# A minibinder against Arp2/3 complex subunit 5

A methionine near the end of a helix offers a binder two kinds of chemistry: a flexible, hydrophobic side chain and a backbone available for hydrogen bonding. It belongs to the target, actin-related protein 2/3 complex subunit 5 from Chytriomycetaceae, paired here with a helical minibinder of 90 residues. Nothing has been assayed, and all structures and effects on binding are a model's predictions.

Target sequence: MADFDDDYEDFVDTSIPARSEYELNAGIQDRSNQVRGFVSSGRFAEAVAKALEDPPAGRDAQGAKDKNLQVVMEALAAPRGTDIPVIVKQLAPYQLDTLMKFVYRGMAYPEAFNPSVLLTWHEKVTEVTGLGSIVRVLTDRQTV

Starting binder: MESRKERVVELFNKYYKKQLQSRIEEAQKEDGGAKEIVESVISELEEAVDKDNIEDVVERELEKVENKPNDKLKKIISFLASLFAFFANQ

Here is the predicted structure of the unmutated complex.
Amino acid sequence: MADFDDDYEDFVDTSIPARSEYELNAGIQDRSNQVRGFVSSGRFAEAVAKALEDPPAGRDAQGAKDKNLQVVMEALAAPRGTDIPVIVKQLAPYQLDTLMKFVYRGMAYPEAFNPSVLLTWHEKVTEVTGLGSIVRVLTDRQTV
Amino acid sequence: MESRKERVVELFNKYYKKQLQSRIEEAQKEDGGAKEIVESVISELEEAVDKDNIEDVVERELEKVENKPNDKLKKIISFLASLFAFFANQ
């Protein structure tokens, strides 16, 4: 049975759960496992959507953000180029904004993440979101 | 020690410029001025990398193509603006 966090009792006590890097990394590992399962099953839209869930947040979470980037890039590299526009059309607007933030981060590491793949994702997302979304994503304080 | 502009320009030239070549050629077939616009945008973005207001430059460059019918050109300009702005903030 996987770890079961939806019943933590202190939620009612108005304490905001502290999410340590350890807790963030555990969540990232769980998402990584699920992403890999979806990829191996050829369920690429589900892999991408899963990878975009619950991005680690906070100024002290850079290690978790770096680990999470690897998970997202794995999900983005798995589909064929012809699958990408189909996947993009299945994503909600907020998912596309999150996706674009990851694309921008990945572009900074072209020896690790294929530039052609990232350019294709950027192109297909822009077809759906338009040019105005670029400024929105660039000015958003929430980073990934 | 490299400047930020030099790093961003080198990264773009080494890894992304060739990826765009066929897309620029396709945009040029639709609008004979597309290549000149792309070159102008690259020049403006490169000059903005070391300045405080790259987001303002991005907005201006996107506005120049917003009303053009050439969707291929728009995608190229969108990518360039994103690439330079994000690399400038790294």

That methionine is the target's Met107. Binder helix 1 runs past it and the loop bearing Pro110 and Glu111, then follows the target helix from Pro115 to Glu123. Binder helix 4 brings several phenylalanines to the region around target Tyr104 and Met107, while helix 3 reaches target Leu131, Ile134 and Leu138. Each mutant is made from the best design so far, called the parent, and compared with it.

## Helix 1 beside the methionine

The first mutant changes binder Tyr16 to Ala, and predicted binding is far weaker. In the parent, this tyrosine hydrogen-bonds to the backbone of target Met107 and rests against Met107 and Pro115. Alanine has neither the ring nor the hydroxyl, and the model can no longer place the binder reliably.

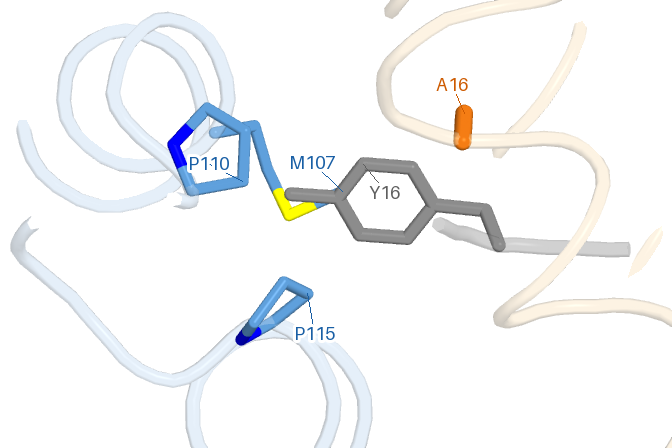
Binder Tyr16 to Ala, with the old side chain in gray, the new one in orange, and target Met107, Pro110 and Pro115 in blue. In every panel, a dashed line is a polar contact in that particular model; the text follows the consensus of the predictions, so the two can differ.

Changing binder Tyr16 to Lys also ranks far worse. Lysine is long and can donate hydrogen bonds, yet no dependable bound arrangement emerges. Together with the alanine result, this suggests that the site favors a broad, rigid ring that both covers the surface and positions a donor. Tyr16 stays.

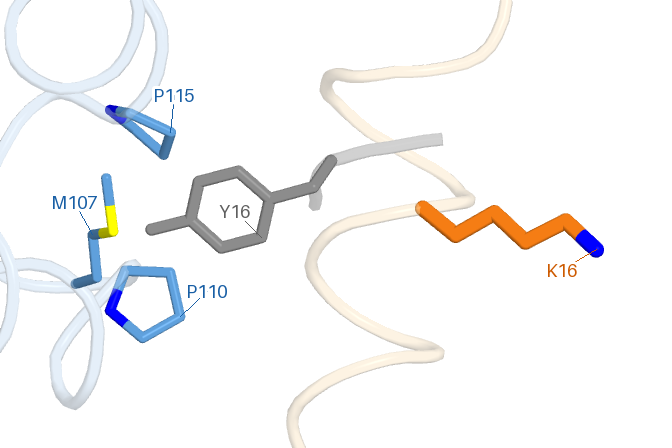
Binder Tyr16 to Lys, beside target Met107, Pro110 and Pro115.

## The glutamates and the neighboring hydrophobic patch

The next mutant combines binder Arg23 to Glu with Leu62 to Phe, and predicted binding is greatly reduced. Arg23, on helix 1, lies over target Leu119 and forms a salt bridge with Glu123; Leu62, on helix 3, touches target Leu131 and Ile134. The mutant's placement is uncertain. Repulsion between glutamates or crowding by the new ring could be responsible, but the pair does not separate them, and neither edit is kept.

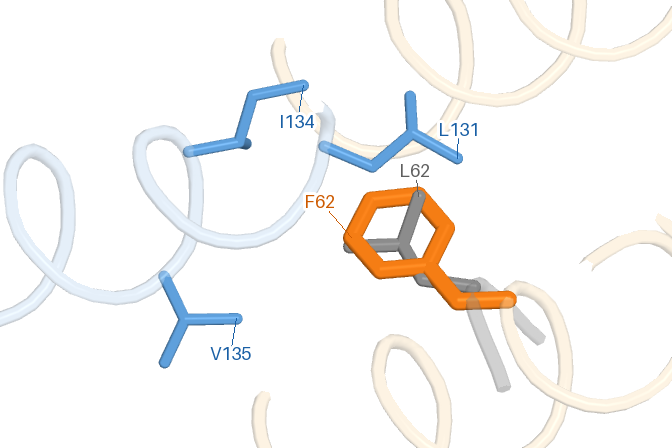
Binder Leu62 to Phe, near target Leu131, Ile134 and Val135.

With binder Ser78 changed to Phe, predicted binding is essentially unchanged. This helix 4 serine only grazes target His122, Thr126, Leu131 and Ile134, whereas phenylalanine settles against Leu131. There appears to be room for a ring, but the added hydrophobic contact brings no clear advantage, so serine remains.

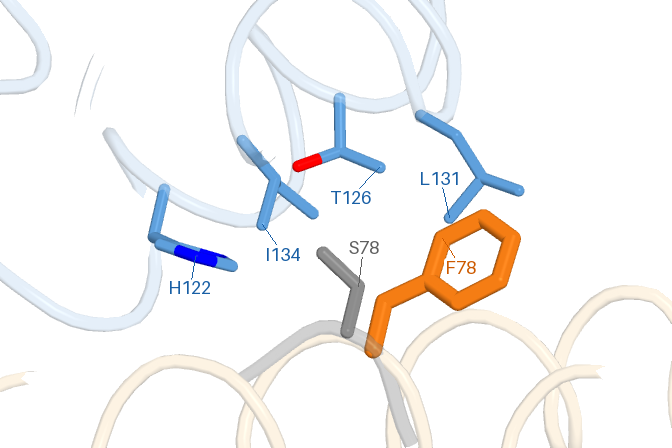
Binder Ser78 to Phe, among target His122, Thr126, Leu131 and Ile134.

A mutant with binder Lys75 changed to Pro ranks about level with the parent. Lysine, on helix 4, touches target Glu123 and forms a salt bridge with Glu127; proline keeps only the Glu123 contact. Binder Leu11 and Phe86 both reach target Ala108, while Phe86 leaves target Leu138 and binder Phe87 leaves Met107. The salt bridge seems dispensable, and proline is tolerated despite its tendency to disturb helices. The parent is retained.

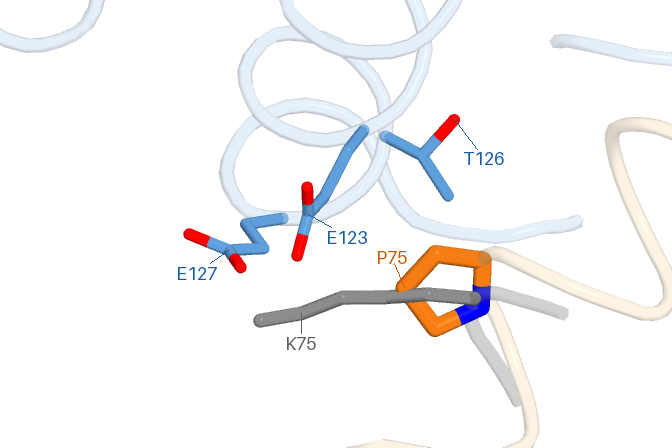
Binder Lys75 to Pro, facing target Glu123, Thr126 and Glu127.

The edit of binder Arg23 to Ala is computed to be highly unfavorable. A methyl group cannot reproduce arginine's reach across target Leu119 or its pairing with Glu123, and the binder loses its well-defined position. Simply removing the arginine side chain is thus enough for a large setback, even without introducing a negative charge.

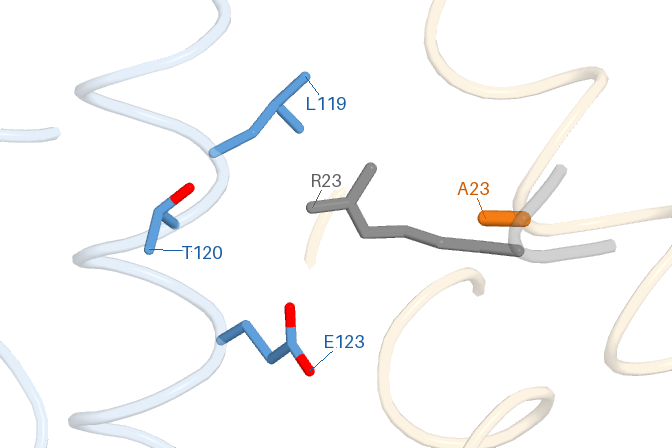
Binder Arg23 to Ala, opposite target Leu119, Thr120 and Glu123.

## Helix 1 over the target's Ser116

Changing binder Gln19 to His gives stronger predicted binding. Both side chains lie against target Ser116. Elsewhere, binder Glu55 gains a contact with target Thr139, while binder Phe86 and Phe87 lose theirs with target Leu138 and Met107, respectively. A flat imidazole may fit better than a flexible amide, though the contacts do not clearly explain the gain. This mutant becomes the parent.

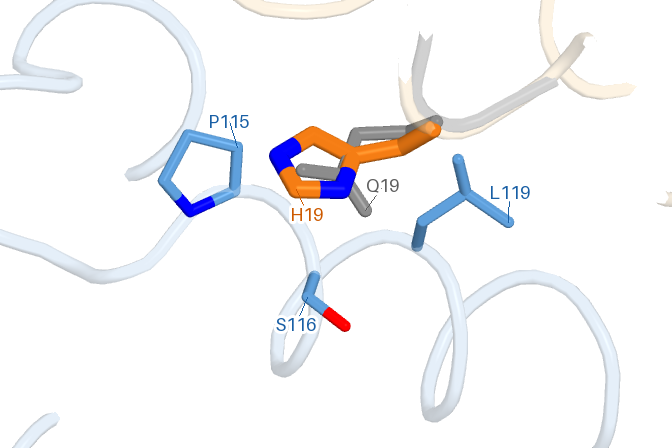
Binder Gln19 to His, alongside target Pro115, Ser116 and Leu119.

## Helix 4 around the target's Tyr104

Binder Lys75 to Arg together with Ser82 to Lys ranks far worse. Arg75 touches target Thr126 and Glu127 without forming the old salt bridge. Ser82 hydrogen-bonds to target Tyr104 and His122, whereas Lys82 makes neither bond and lies against Tyr104 and Leu138. Binder Glu55 also parts from target Thr139. Since position 75 tolerates proline, a long, charged chain in the close quarters of position 82 is the likelier cause, although it is not tested alone. Both edits are dropped.

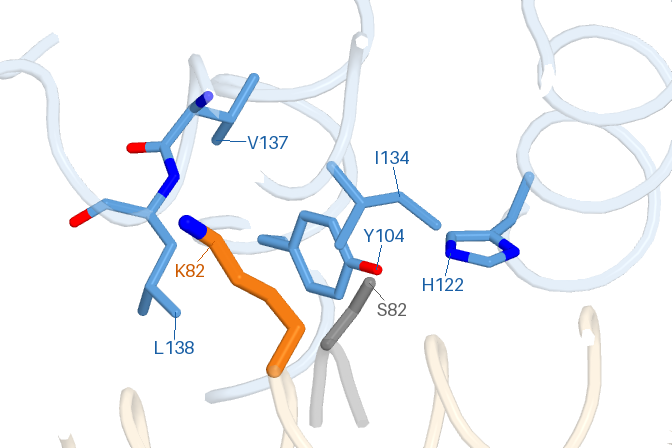
Binder Ser82 to Lys, among target Tyr104, His122, Ile134, Val137 and Leu138.

Predicted binding holds about steady when binder Phe86 is changed to Tyr. Either ring meets target Tyr104 and Arg105, and tyrosine also reaches Leu138. The shared aromatic surface probably matters more than the hydroxyl, and the parent keeps phenylalanine.

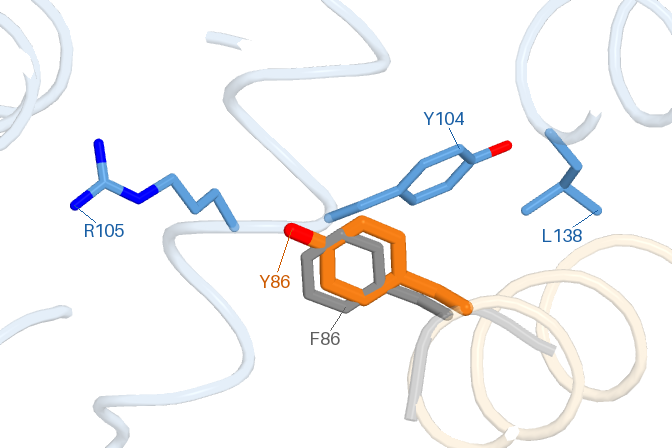
Binder Phe86 to Tyr, against target Tyr104, Arg105 and Leu138.

## The loop and the acidic edge

For binder Leu11 to Phe combined with Lys75 to Leu, predicted binding is improved. On helix 1, Phe11 keeps leucine's contact with target Pro110 and extends to Ala108. Leu75 gives up the salt bridge but lies along target Glu123, Thr126 and Glu127, whose side-chain carbons can accommodate a nonpolar neighbor. Binder Phe86 and Phe87 regain target Leu138 and Met107, respectively, while binder Ala85 loses Leu138. Broader hydrophobic coverage is a plausible reason, though neither edit can take the credit alone. Both pass into the new parent.

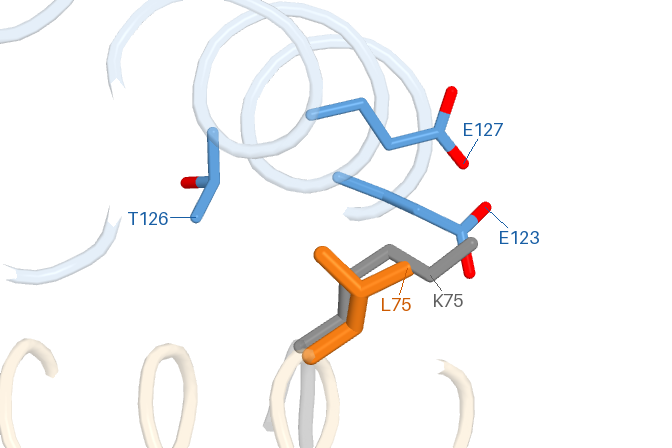
Binder Lys75 to Leu, along target Glu123, Thr126 and Glu127.

The edit of binder Tyr15 to Phe is computed to be roughly neutral. The ring, on helix 1, still rests on target Pro110 and Glu111, but the hydrogen bond to Glu111 disappears. That bond seems to add little, perhaps because water competes for it. Tyr15 is retained.

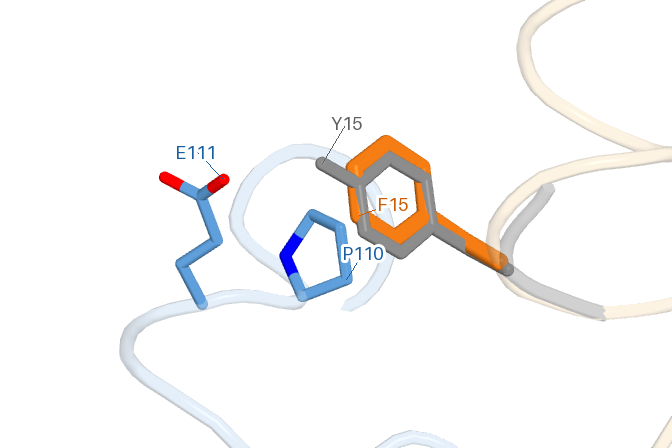
Binder Tyr15 to Phe, at the target loop residues Pro110 and Glu111.

Changing binder Arg23 to Met makes predicted binding much weaker. Methionine keeps neither the packing against target Leu119 nor the Glu123 salt bridge, and finds no lasting partner. Binder His19 picks up target Leu119 and binder Ala85 reaches Leu138, but binder Leu75 loses target Glu127, and binder Ser82 loses its packing and hydrogen bond with His122. A long chain without the charge appears insufficient.

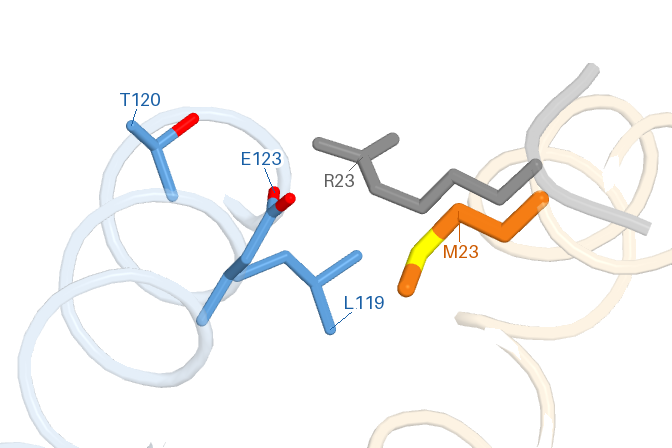
Binder Arg23 to Met, near target Leu119, Thr120 and Glu123.

The mutant with binder Arg23 changed to Phe likewise ranks far worse. In place of the salt bridge, the ring merely brushes target Glu123. Binder Leu20, Leu62 and Ser82 lose their packing against target Leu119, Ile134 and His122, respectively, although binder Ala85 gains Leu138. These scattered losses suggest that arginine helps seat the whole binder, and it stays in the parent.

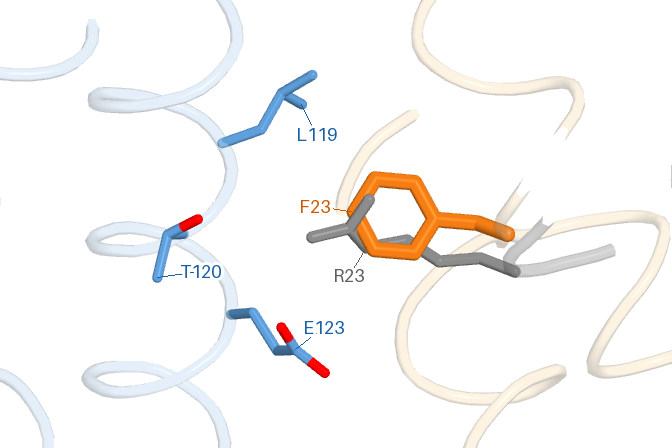
Binder Arg23 to Phe, facing target Leu119, Thr120 and Glu123.

Pairing binder Leu20 to Pro with Arg23 to Pro greatly reduces predicted binding. Both original residues cover target Leu119, and the model finds no convincing complex without them. Prolines lack the backbone hydrogen that a helix uses and may distort helix 1, but losing Arg23 could explain the result by itself. Neither edit is carried forward.

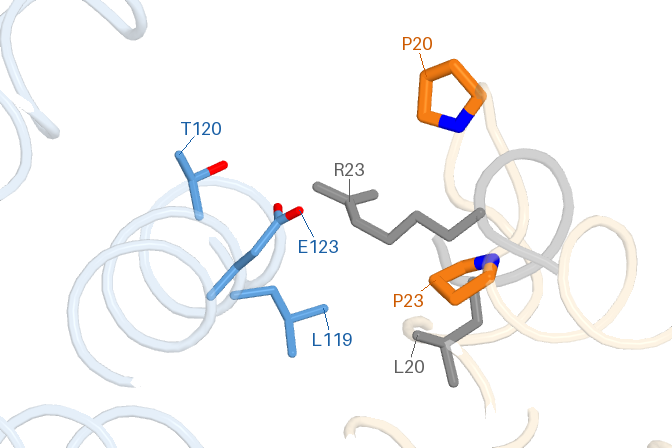
Binder Leu20 to Pro and Arg23 to Pro, opposite target Leu119, Thr120 and Glu123.

## The flanks of the site

With binder Phe11 changed to Tyr, the design ranks about the same. Tyrosine keeps target Pro110, loses Ala108 and hydrogen-bonds to the backbone of Met107. Binder Tyr16 meanwhile loses its own bond to that backbone, so the edit appears to exchange one donor for another. Phe11 remains.

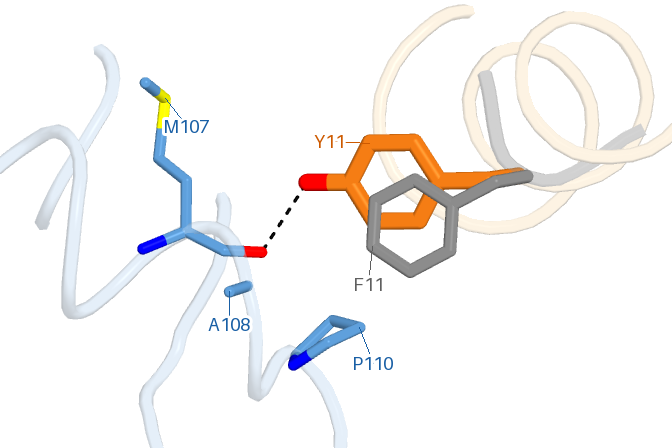
Binder Phe11 to Tyr, beside target Met107, Ala108 and Pro110.

Changing binder Glu55 to Arg leaves predicted binding much as it was. From helix 3, either side chain touches target Thr139. Tolerance of a reversed charge suggests that electrostatics count for little here, and the edit is not adopted.

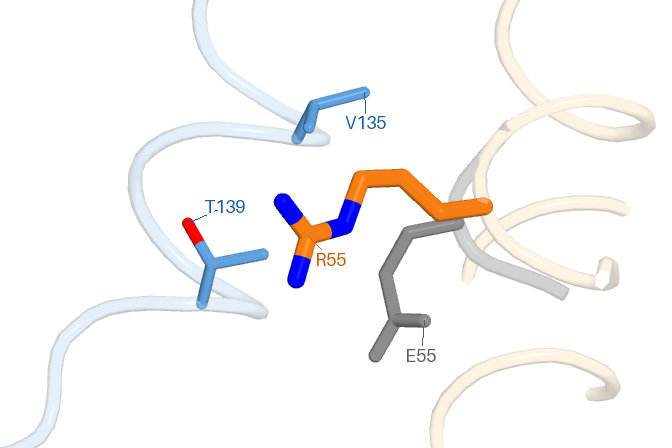
Binder Glu55 to Arg, near target Val135 and Thr139.

## Helix 4 and the surface around the methionine

The edit of binder Ser82 to Gly is computed to be favorable. Serine's packing and hydrogen bonds with target Tyr104 and His122 give way to faint contact with Tyr104, Ile134 and Leu138, so the contacts alone do not explain the gain. Possibly those bonds do not repay the cost of taking the hydroxyl out of water, or the space is tight even for serine. Either reading fits the poor ranking of the mutant containing Lys82. Gly82 joins the parent.

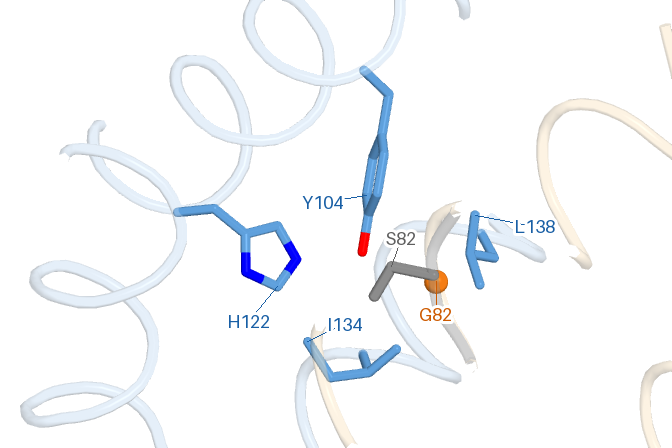
Binder Ser82 to Gly, among target Tyr104, His122, Ile134 and Leu138.

Predicted binding is weaker when binder Phe86 is changed to Glu. The ring spans target Tyr104, Arg105 and Leu138, but glutamate keeps only Tyr104 and forms no salt bridge with Arg105. Binder Glu55 and Ala85 gain target Thr139 and Leu138, respectively, while binder His19 loses Ser116. Given that tyrosine is tolerated, this surface seems to prefer an aromatic ring to a carboxylate. Phe86 stays.

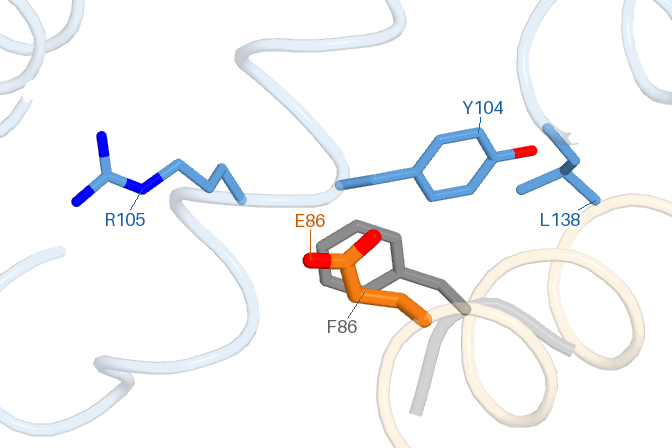
Binder Phe86 to Glu, beside target Tyr104, Arg105 and Leu138.

A mutant combining binder Tyr15 to Phe with Leu83 to Met ranks on a par with the parent. Phe15 keeps target Pro110 and again gives up the Glu111 hydrogen bond. On helix 4, leucine's packing against target Met107 becomes a glancing approach to Tyr104 and Met107. The pair is tolerated without evident benefit, and the parent stands.

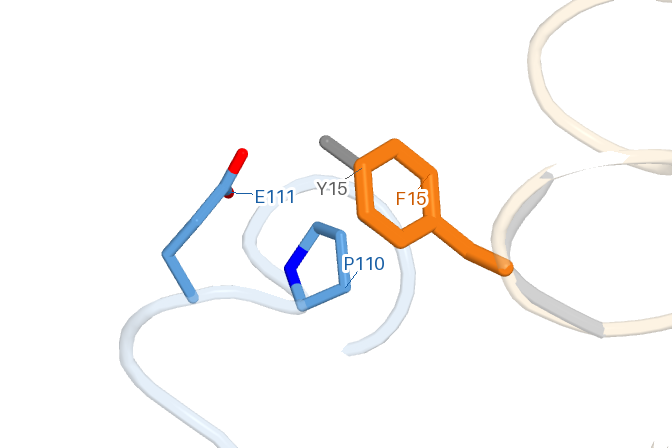
Binder Tyr15 to Phe, next to target Pro110 and Glu111.

## The interface as a whole

The best design carries Leu11 to Phe, Gln19 to His, Lys75 to Leu and Ser82 to Gly. It ranks far better than the starting binder, and its interface is predicted with confidence.

Final binder: MESRKERVVEFFNKYYKKHLQSRIEEAQKEDGGAKEIVESVISELEEAVDKDNIEDVVERELEKVENKPNDKLKLIISFLAGLFAFFANQ

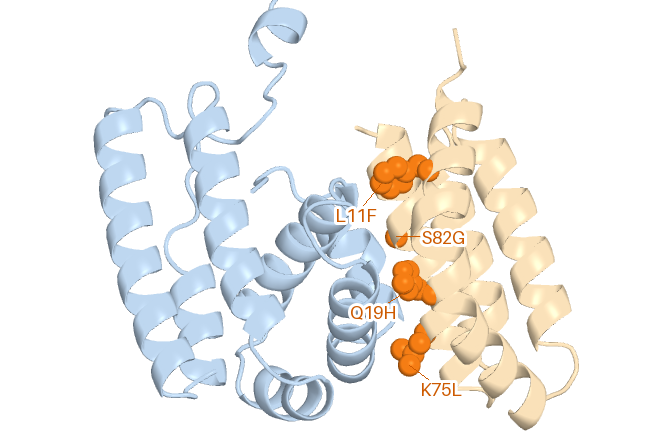
The final complex, with the target in pale blue, the binder in pale orange, and side chains that differ from the start as orange spheres.

The predictions favor a binder anchored through helix 1, with Tyr16 covering target Met107 and Pro115, and Arg23 crossing target Leu119 to pair with Glu123. In the final model, that arginine also hydrogen-bonds to target Thr120. Every replacement tried at either position ranks far worse. Binder Leu20, Phe79, Leu83 and Phe87 supply hydrophobic cover around target Met107 and Leu119, though none is tested alone, and position 86 favors an aromatic ring against target Tyr104, Arg105 and Leu138.

Around these anchors, the predictions favor histidine at binder position 19, glycine at 82, and phenylalanine at 11 in combination with leucine at 75. They show little need for a hydrogen bond to target Glu111, a salt bridge to Glu127 or a particular charge at binder position 55. They weigh against giving up Tyr16 or Arg23, placing an acid at 86 and, less certainly, putting a long, charged side chain at 82.